Substitutions in a minibinder against a DUF458 domain-containing protein

The target is a DUF458 domain-containing protein from the Parcubacteria group.

Target sequence: MDDLFYGGEGQRLGKEELVENIRLFMSHNPEAFYKIIIGSDSQLFPDHNADFVTAVVVHRVGNGGRYFWRRTNGKKFYTLRDRIIEEVMLSLNTAIDLLQILREKIELKFDFEVHVDIGEHGKSSSLISEVTGMIRAYNFSFKTKPESYAASSVADKHV

Starting binder sequence: SEYARIMRRVAAPVASVLLIEFAESLAREGVDPSVINDIRAIMAEVLGNPRPNFSELFDRIESLLEGYDPRLAERLRRTRREFEDMFGDVDQ

Backbone model:
């Protein structure tokens, strides 16, 4: 039910309107190389309520881009692990929701990625393994911080 | 304000995307992995802050690259302009 996005100029967009905005942006420079990248970030408040932002970044490689975002809140988090997992789930759910529409509506080629931020402290922990397992279940390309990359080419399957 | 707080939160993943793409381009060109790791360390420190300072983020990475290869610092300034075109003065 929480499928409303915002553009960089404050415009309110449903999923279909967001994809149309991306299509129009790409259509003005159809020869450029495009990546569509989804990532989330969060802030924890003293009352343990957490505020999440999921960003959809359309990067025109070497030449700027556009971004769109969605906010999620109202749930409490008591561990860093659970908050990071929620960030990943929000990014993956957003990716699932948008990729099908993107492929249906956009004739131009683009790469599609999900970026996750595990932090230096989670780098070699069970958290990295758990996050990697979640992402593999959805078969997406992803990058972590610190940088690691497991190729899962959803865009390659489209073509 | 609440809007400014939200925009700083939106800017964090966008800056991360842009800087990851920048660092990957340097890695593909064979830039010393220690420089790449130093970029990542600056990112982790600044973006891990509950209230990131994006000017500090780019200033520190520019300073690092200026000491290593001024041409790479100039390339980072292009990435910085991309970010600033998206967000303006988000540190307010």
């Amino acid at each position: 039910m929480d499928d409303l996005f915002y553009g960089g100029e404050g415009q309110r967009l449903g999923k279909e309107e967001l994809v149309e905005n991306i299509r129009l942006f790409m259509s003005h420079n159809p020869e450029a190389f495009y990546k569509i990248i989804i990532g989330s970030d969060s802030q924890l408040f003293p009352d343990h309520n957490a505020d999440f932002v999921t960003a959809v970044v359309v990067h025109r490689v070497g030449n700027g881009g556009r971004y769109f975002w969605r906010r999620t809140n109202g749930k409490k988090f008591y561990t860093l692990r659970d908050r990071i997992i929620e960030e990943v789930m929000l990014s993956l759910n957003t990716a699932i929701d948008l990729l099908q529409i993107l492929r249906e509506k956009i004739e131009l080629k683009f790469d599609f990625e999900v970026h996750v931020d595990i932090g230096e402290h989670g780098k070699s922990s069970s958290l990295i393994s758990e996050v990697t397992g979640m992402i593999r279940a959805y078969n997406f390309s992803f990058k972590t911080k610190p940088e690691s990359y497991a190729a899962s080419s959803v865009a390659d399957k489209h073509v | 304000s609440e809007y400014a707080r939200i925009m700083r939160r939106v800017a964090a993943p966008v800056a991360s995307v842009l800087l990851i793409e920048f660092a990957e381009s340097l890695a593909r060109e064979g830039v010393d992995p220690s420089v790449i790791n130093d970029i990542r360390a600056i990112m982790a420190e600044v973006l891990g802050n509950p209230r990131p300072n994006f000017s500090e983020l780019f200033d520190r990475i520019e300073s690092l690259l200026e000491g290593y290869d001024p041409r790479l610092a100039e390339r980072l300034r292009r990435t910085r302009r991309e970010f600033e075109d998206m967000f303006g003065d988000v540190d307010q």

All structures and binding effects described here are predicted by computation, and none is measured in a laboratory.

The first step changes arginine 40 to lysine in helix 2 of the starting binder, where the arginine only grazes the target's Glu147. Predicted binding is weaker. Lys40 keeps the charge but makes no lasting contact, and the binder's Glu21 loses its salt bridge to the target's Lys143, which may account for the decline. The starting sequence remains the working design.

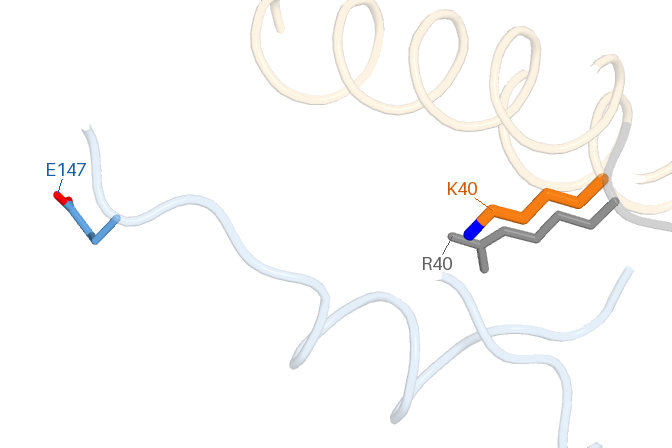
Arginine 40 to lysine beside the target's Glu147, with the old side chain gray, the new one orange and target residues blue. These views use one predicted model apiece and draw its polar contacts as dashes; some don't hold up in repeat predictions, and the text doesn't count them.

Next, alanine 12 to histidine alters a helix 1 residue that lightly brushes the target's Asp41. This is predicted to be very harmful. His12 finds no steady partner, the binder shifts, and its Pro13 and Ser16 lose contacts. The larger ring probably cannot be accommodated in the original pose, and the alanine stays.

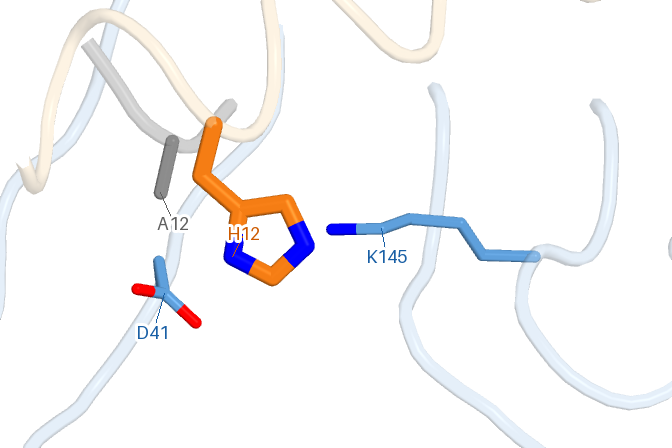
Alanine 12 to histidine, with the target's Asp41 and Lys145.

Tyrosine 3 to histidine falls near the start of helix 1, at a position with no consistent target contact. The predicted effect is negative, and the substitution is dropped. His3 also stays clear of the target, while the binder's Arg5 loses its bonds to the target's Gln43 and Asp51. The cost seems indirect, as contacts at position 3 do not explain it.

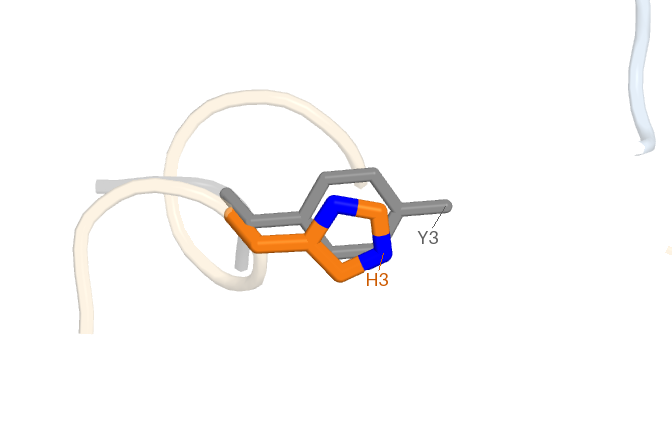
Tyrosine 3 to histidine, with no target residue near enough to be drawn.

Leucine 18 to glutamine replaces a helix 1 side chain that rests against the target's His59. Predicted binding is much weaker. Gln18 hardly reaches the histidine, suggesting that a polar amide is a poor substitute for a nonpolar surface against this ring. The working design keeps its leucine.

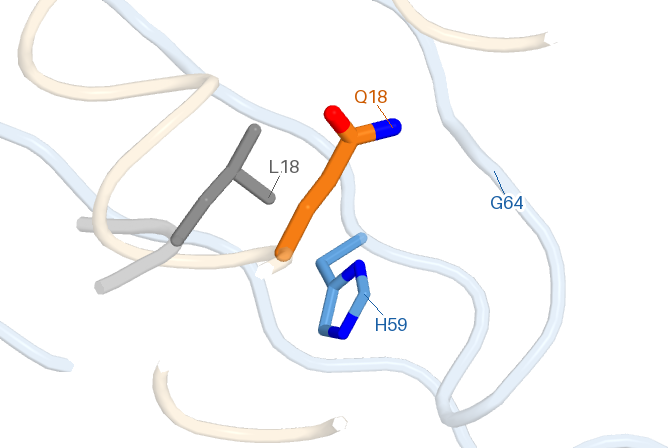
Leucine 18 to glutamine, with the target's His59 and Gly64.

Glutamate 2 to lysine reverses the charge of a helix 1 residue that forms a salt bridge with the target's Arg71. The step is computed to be unfavorable and is not kept. Lys2 has no stable contact, and the binder's Arg5 lets go of the target's Gln43 and Asp51. Losing the charge pair likely loosens this end of the helix.

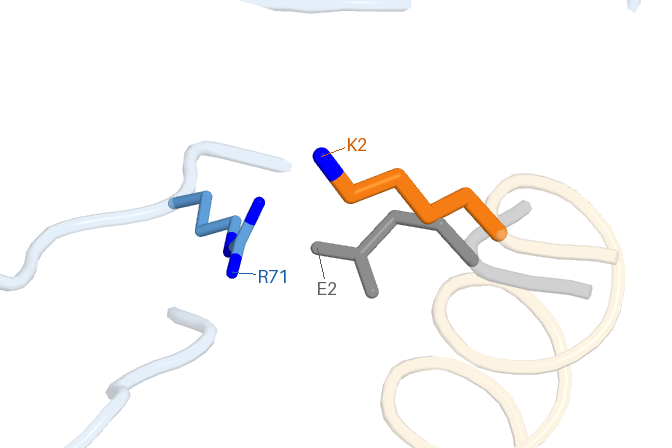
Glutamate 2 to lysine, with the target's Arg71.

In the middle of helix 1, valine 17 to glutamine changes a residue nestled among the target's Ile37, Val57 and His115. It is predicted to diminish binding greatly. No reliable pose emerges, so the new contacts are unknown. A plausible cause is the cost of burying a longer, polar side chain in a largely hydrophobic patch. The valine is retained.

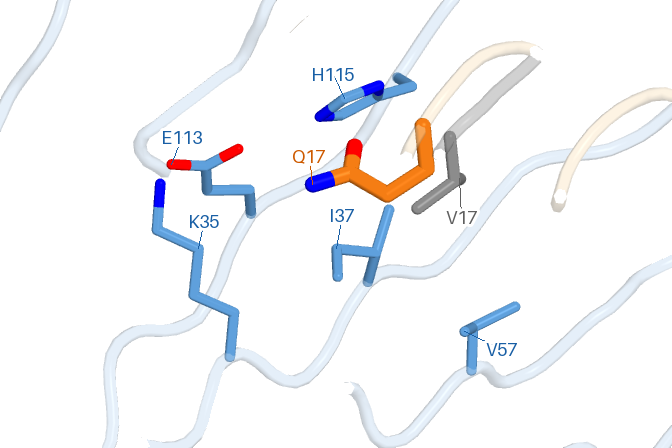
Valine 17 to glutamine, with the target's Lys35, Ile37, Val57, Glu113 and His115.

Methionine 43 to tyrosine concerns a helix 2 residue that makes no regular contact with the target. The predicted effect is strongly negative. Tyr43 lies against the target's Pro146, but the binder's Arg9 loses contacts with the target's Asp41, Ser42 and Gln43. The added bulk may disturb the seating of helix 1, and the substitution is set aside.

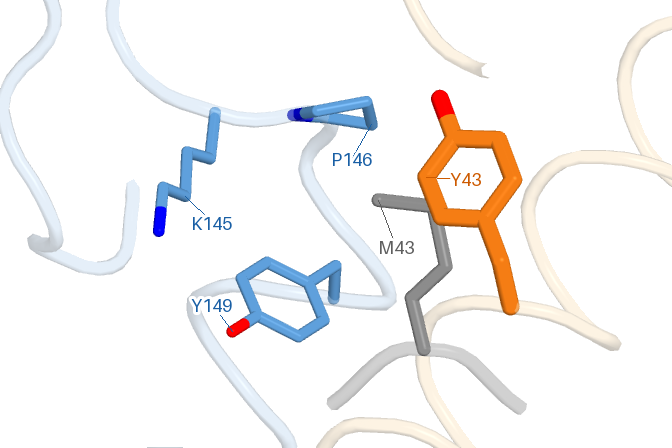
Methionine 43 to tyrosine, with the target's Lys145, Pro146 and Tyr149.

Serine 16 to tryptophan enlarges a helix 1 residue that touches and hydrogen bonds to the target's Lys145. This is predicted to be harmful. Trp16 leans on the target's Lys145 and Pro146 without the hydrogen bond, and the binder's Ile20 comes away from the target's His115 and Lys145. The new packing apparently does not repay these losses, so the serine stays.

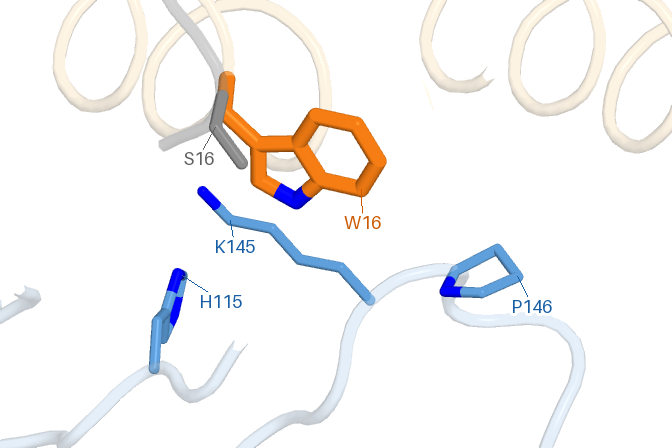
Serine 16 to tryptophan, with the target's His115, Lys145 and Pro146.

Valine 14 to proline comes where helix 1 meets the target's Val57 and Tyr67. It is computed to be highly unfavorable and is discarded. The variant cannot be placed on the target with confidence. Proline lacks the backbone amide hydrogen that helical bonding needs, so it probably distorts the helix as well as altering the fit.

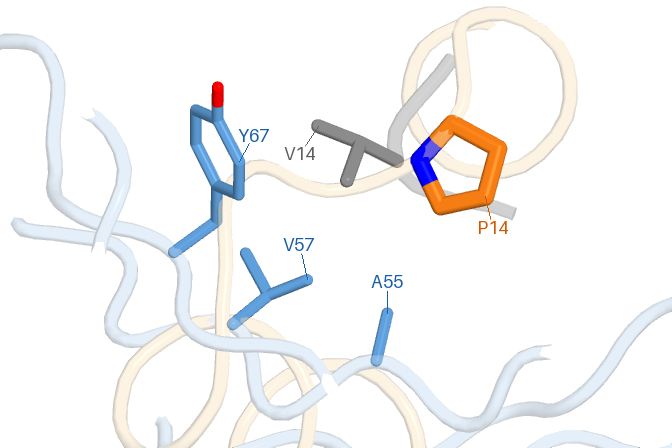
Valine 14 to proline, with the variant laid onto the earlier design's pose beside the target's Ala55, Val57 and Tyr67.

With methionine 7 to phenylalanine, the step replaces a helix 1 residue lying against the target's Tyr67. Predicted binding is weaker than for the working design. Phe7 contacts the target's Gly8 instead, and the binder's Ile6 and Arg9 lose some packing. A rigid ring may follow this surface less well than the flexible methionine, which is kept.

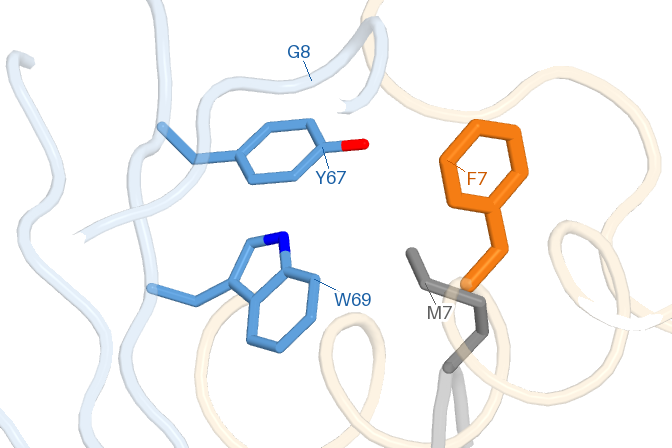
Methionine 7 to phenylalanine, with the target's Gly8, Tyr67 and Trp69.

Glutamate 2 to leucine returns to the binder residue that pairs with the target's Arg71. The substitution is predicted to diminish binding sharply and is not adopted. Leu2 only skims the arginine, and farther along, the binder's Ile20 and Glu21 lose contacts. As with lysine, the missing salt bridge is a likely cause, though the contacts do not clearly explain why leucine costs more.

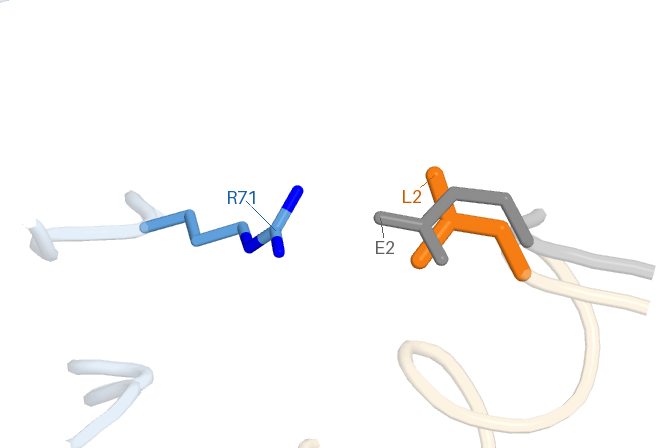
Glutamate 2 to leucine, with the target's Arg71.

Valine 14 to leucine lengthens the binder side chain that sits on the target's Val57 and Tyr67. The predicted effect is negative. Leu14 keeps the target's Val57 but exchanges Tyr67 for His59, and the pose shifts, lifting the binder's Pro13 off the target's Asp41 and Ala55. Together with the proline result, this suggests that the site suits valine's particular shape, and valine remains.

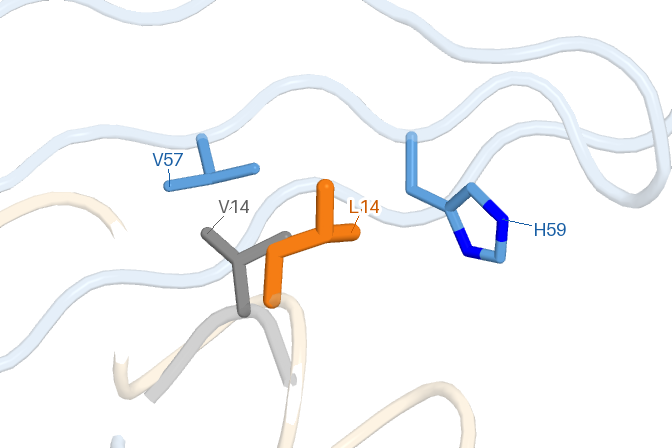
Valine 14 to leucine, with the old binder laid onto the new pose beside the target's Val57 and His59.

On helix 4, methionine 86 to threonine changes a residue covering the target's Gly65 and Tyr67. This is computed to be unfavorable. Thr86 reaches only the tyrosine, the binder moves, and its Met7 and Arg9 lose contacts. Threonine is probably too short to fill the space over the glycine, and the working design is unchanged.

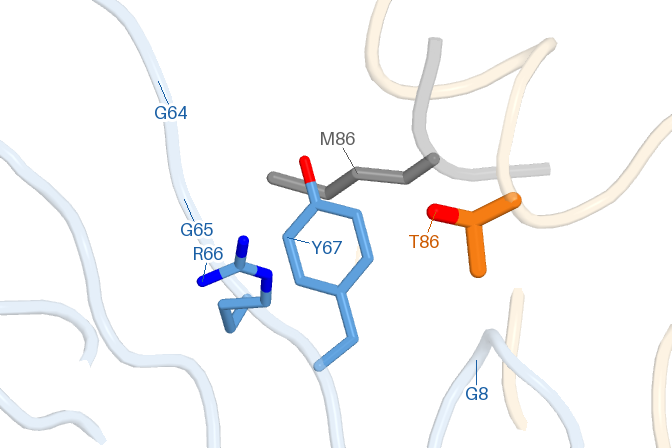
Methionine 86 to threonine, with the target's Gly8, Gly64, Gly65, Arg66 and Tyr67.

Glutamate 24 to aspartate shortens a helix 1 side chain that lies along the target's Lys143 and forms a salt bridge with it. Predicted binding is weaker. Asp24 holds no steady contact, and the binder's Glu21 also loses its bridge to that lysine. The charge appears useful only with enough reach, so the glutamate stays.

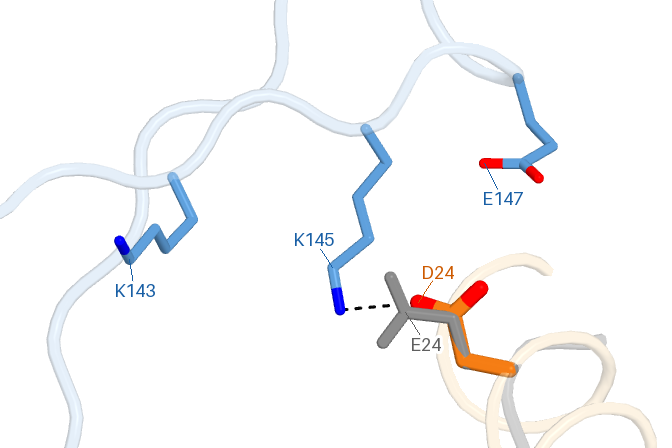
Glutamate 24 to aspartate, with the target's Lys143, Lys145 and Glu147.

Isoleucine 20 to glutamate puts a charge where helix 1 presses against the target's His115 and Lys145. The step is predicted to be very harmful and is dropped. Glu20 makes only glancing contact with the target's Lys143, and the pose changes. Despite the nearby lysines, this position seems to depend on nonpolar packing.

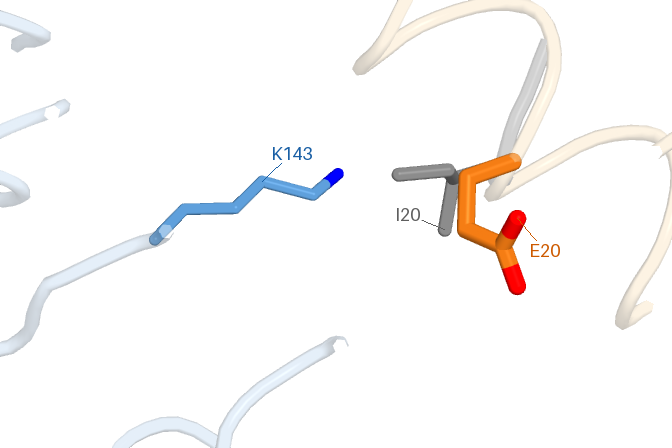
Isoleucine 20 to glutamate, with the old binder laid onto the new pose beside the target's Lys143.

Proline 13 to histidine changes a helix 1 residue resting on the target's Asp41 and Ala55. Predicted binding is much stronger. His13 keeps both contacts, extends over the target's Gly39 and Ser40, and hydrogen bonds to its Lys145. Nearby, the binder's Arg5 gains packing while its Ile6 and Arg9 lose some. The ring likely fills room above small strand residues while offering the lysine a polar partner, and removing a proline may also steady the helix. This variant becomes the working design.

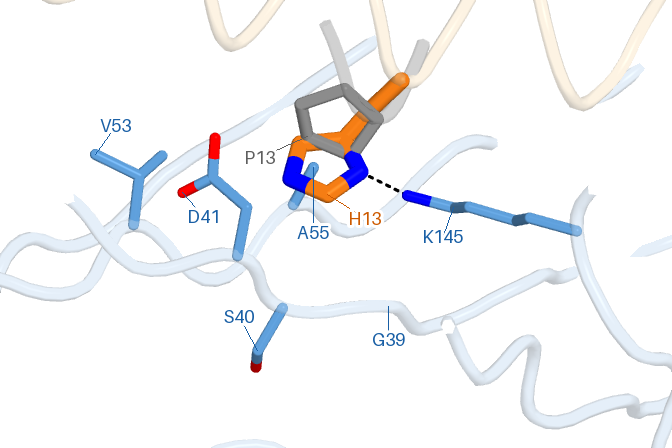
Proline 13 to histidine, with the target's Gly39, Ser40, Asp41, Val53, Ala55 and Lys145.

With His13 in place, phenylalanine 87 to valine alters a helix 4 residue in contact with the target's Tyr67. It is predicted to boost binding. Val87 still meets the tyrosine, and the binder's Ile6 regains the target's Arg71, while its Ile20 gives up a contact with the target's Pro146 gained in the previous step. The smaller side chain may let the helices settle more comfortably, although these modest contact changes leave the reason uncertain. Val87 joins the working design.

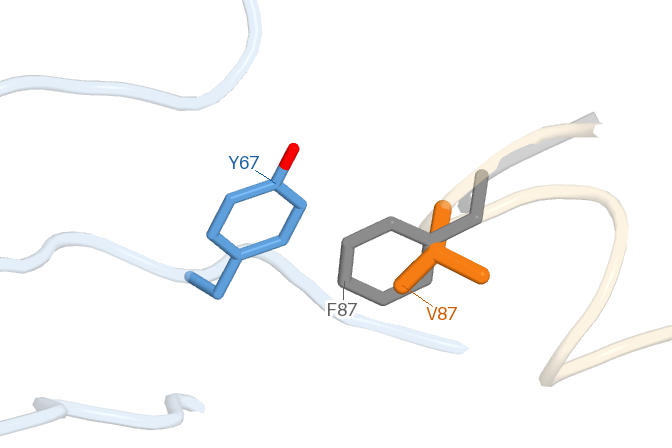
Phenylalanine 87 to valine, with the target's Tyr67.

Alanine 44 to serine adds a hydroxyl to a helix 2 residue that now sits against the target's Pro146. This is predicted to be harmless, with binding about the same. Ser44 lightly touches the target's Pro146 and Glu147, and the hydroxyl seems to find no useful partner on this loop. The working design keeps alanine.

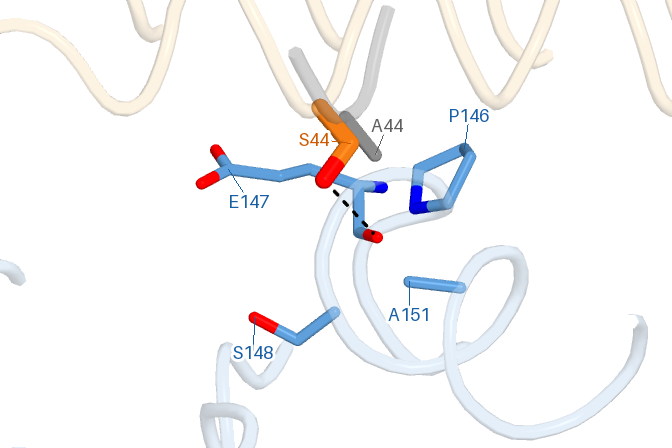
Alanine 44 to serine, with the target's Pro146, Glu147, Ser148 and Ala151.

The best design overall carries proline 13 to histidine and phenylalanine 87 to valine. Its interface is modelled with confidence, and its predicted binding is much stronger than that of the starting binder.

Final binder sequence: SEYARIMRRVAAHVASVLLIEFAESLAREGVDPSVINDIRAIMAEVLGNPRPNFSELFDRIESLLEGYDPRLAERLRRTRREFEDMVGDVDQ

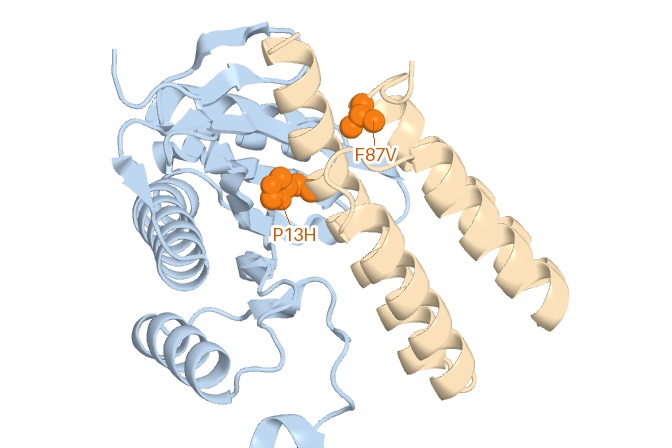
The whole final complex, with the target pale blue, the binder pale orange and the side chains that differ from the start as orange spheres.

Against this target, the predictions favor a binder whose first helix lies across the strands with a largely nonpolar face. The binder's Ile6, Met7, Val10 and Val14 cover the area around the target's Tyr67 and Trp69, while its Val17, Leu18 and Ile20 meet the target's Ile37, Val57, His59 and His115. At binder position 13, they strongly favor histidine over proline, with the ring both packing on the strands and hydrogen bonding to the target's Lys145. On helix 4, they favor a long methionine at 86 and a compact valine at 87.

The predictions also favor matched charges with enough reach around this core: the binder's Glu2 for the target's Arg71, and its Glu24 for the target's Lys143. The binder's Arg5, Arg9, Glu21 and Glu82 add polar contacts in the final model, though no step tests them directly. The changes they disfavor are polar or charged replacements at binder positions 17, 18 and 20, proline or leucine at 14, loss of the acid at 2 and a shorter acid at 24. Large rings at 7, 12, 16 and 43 are also best avoided, since each is predicted to weaken binding, even where it makes a new contact.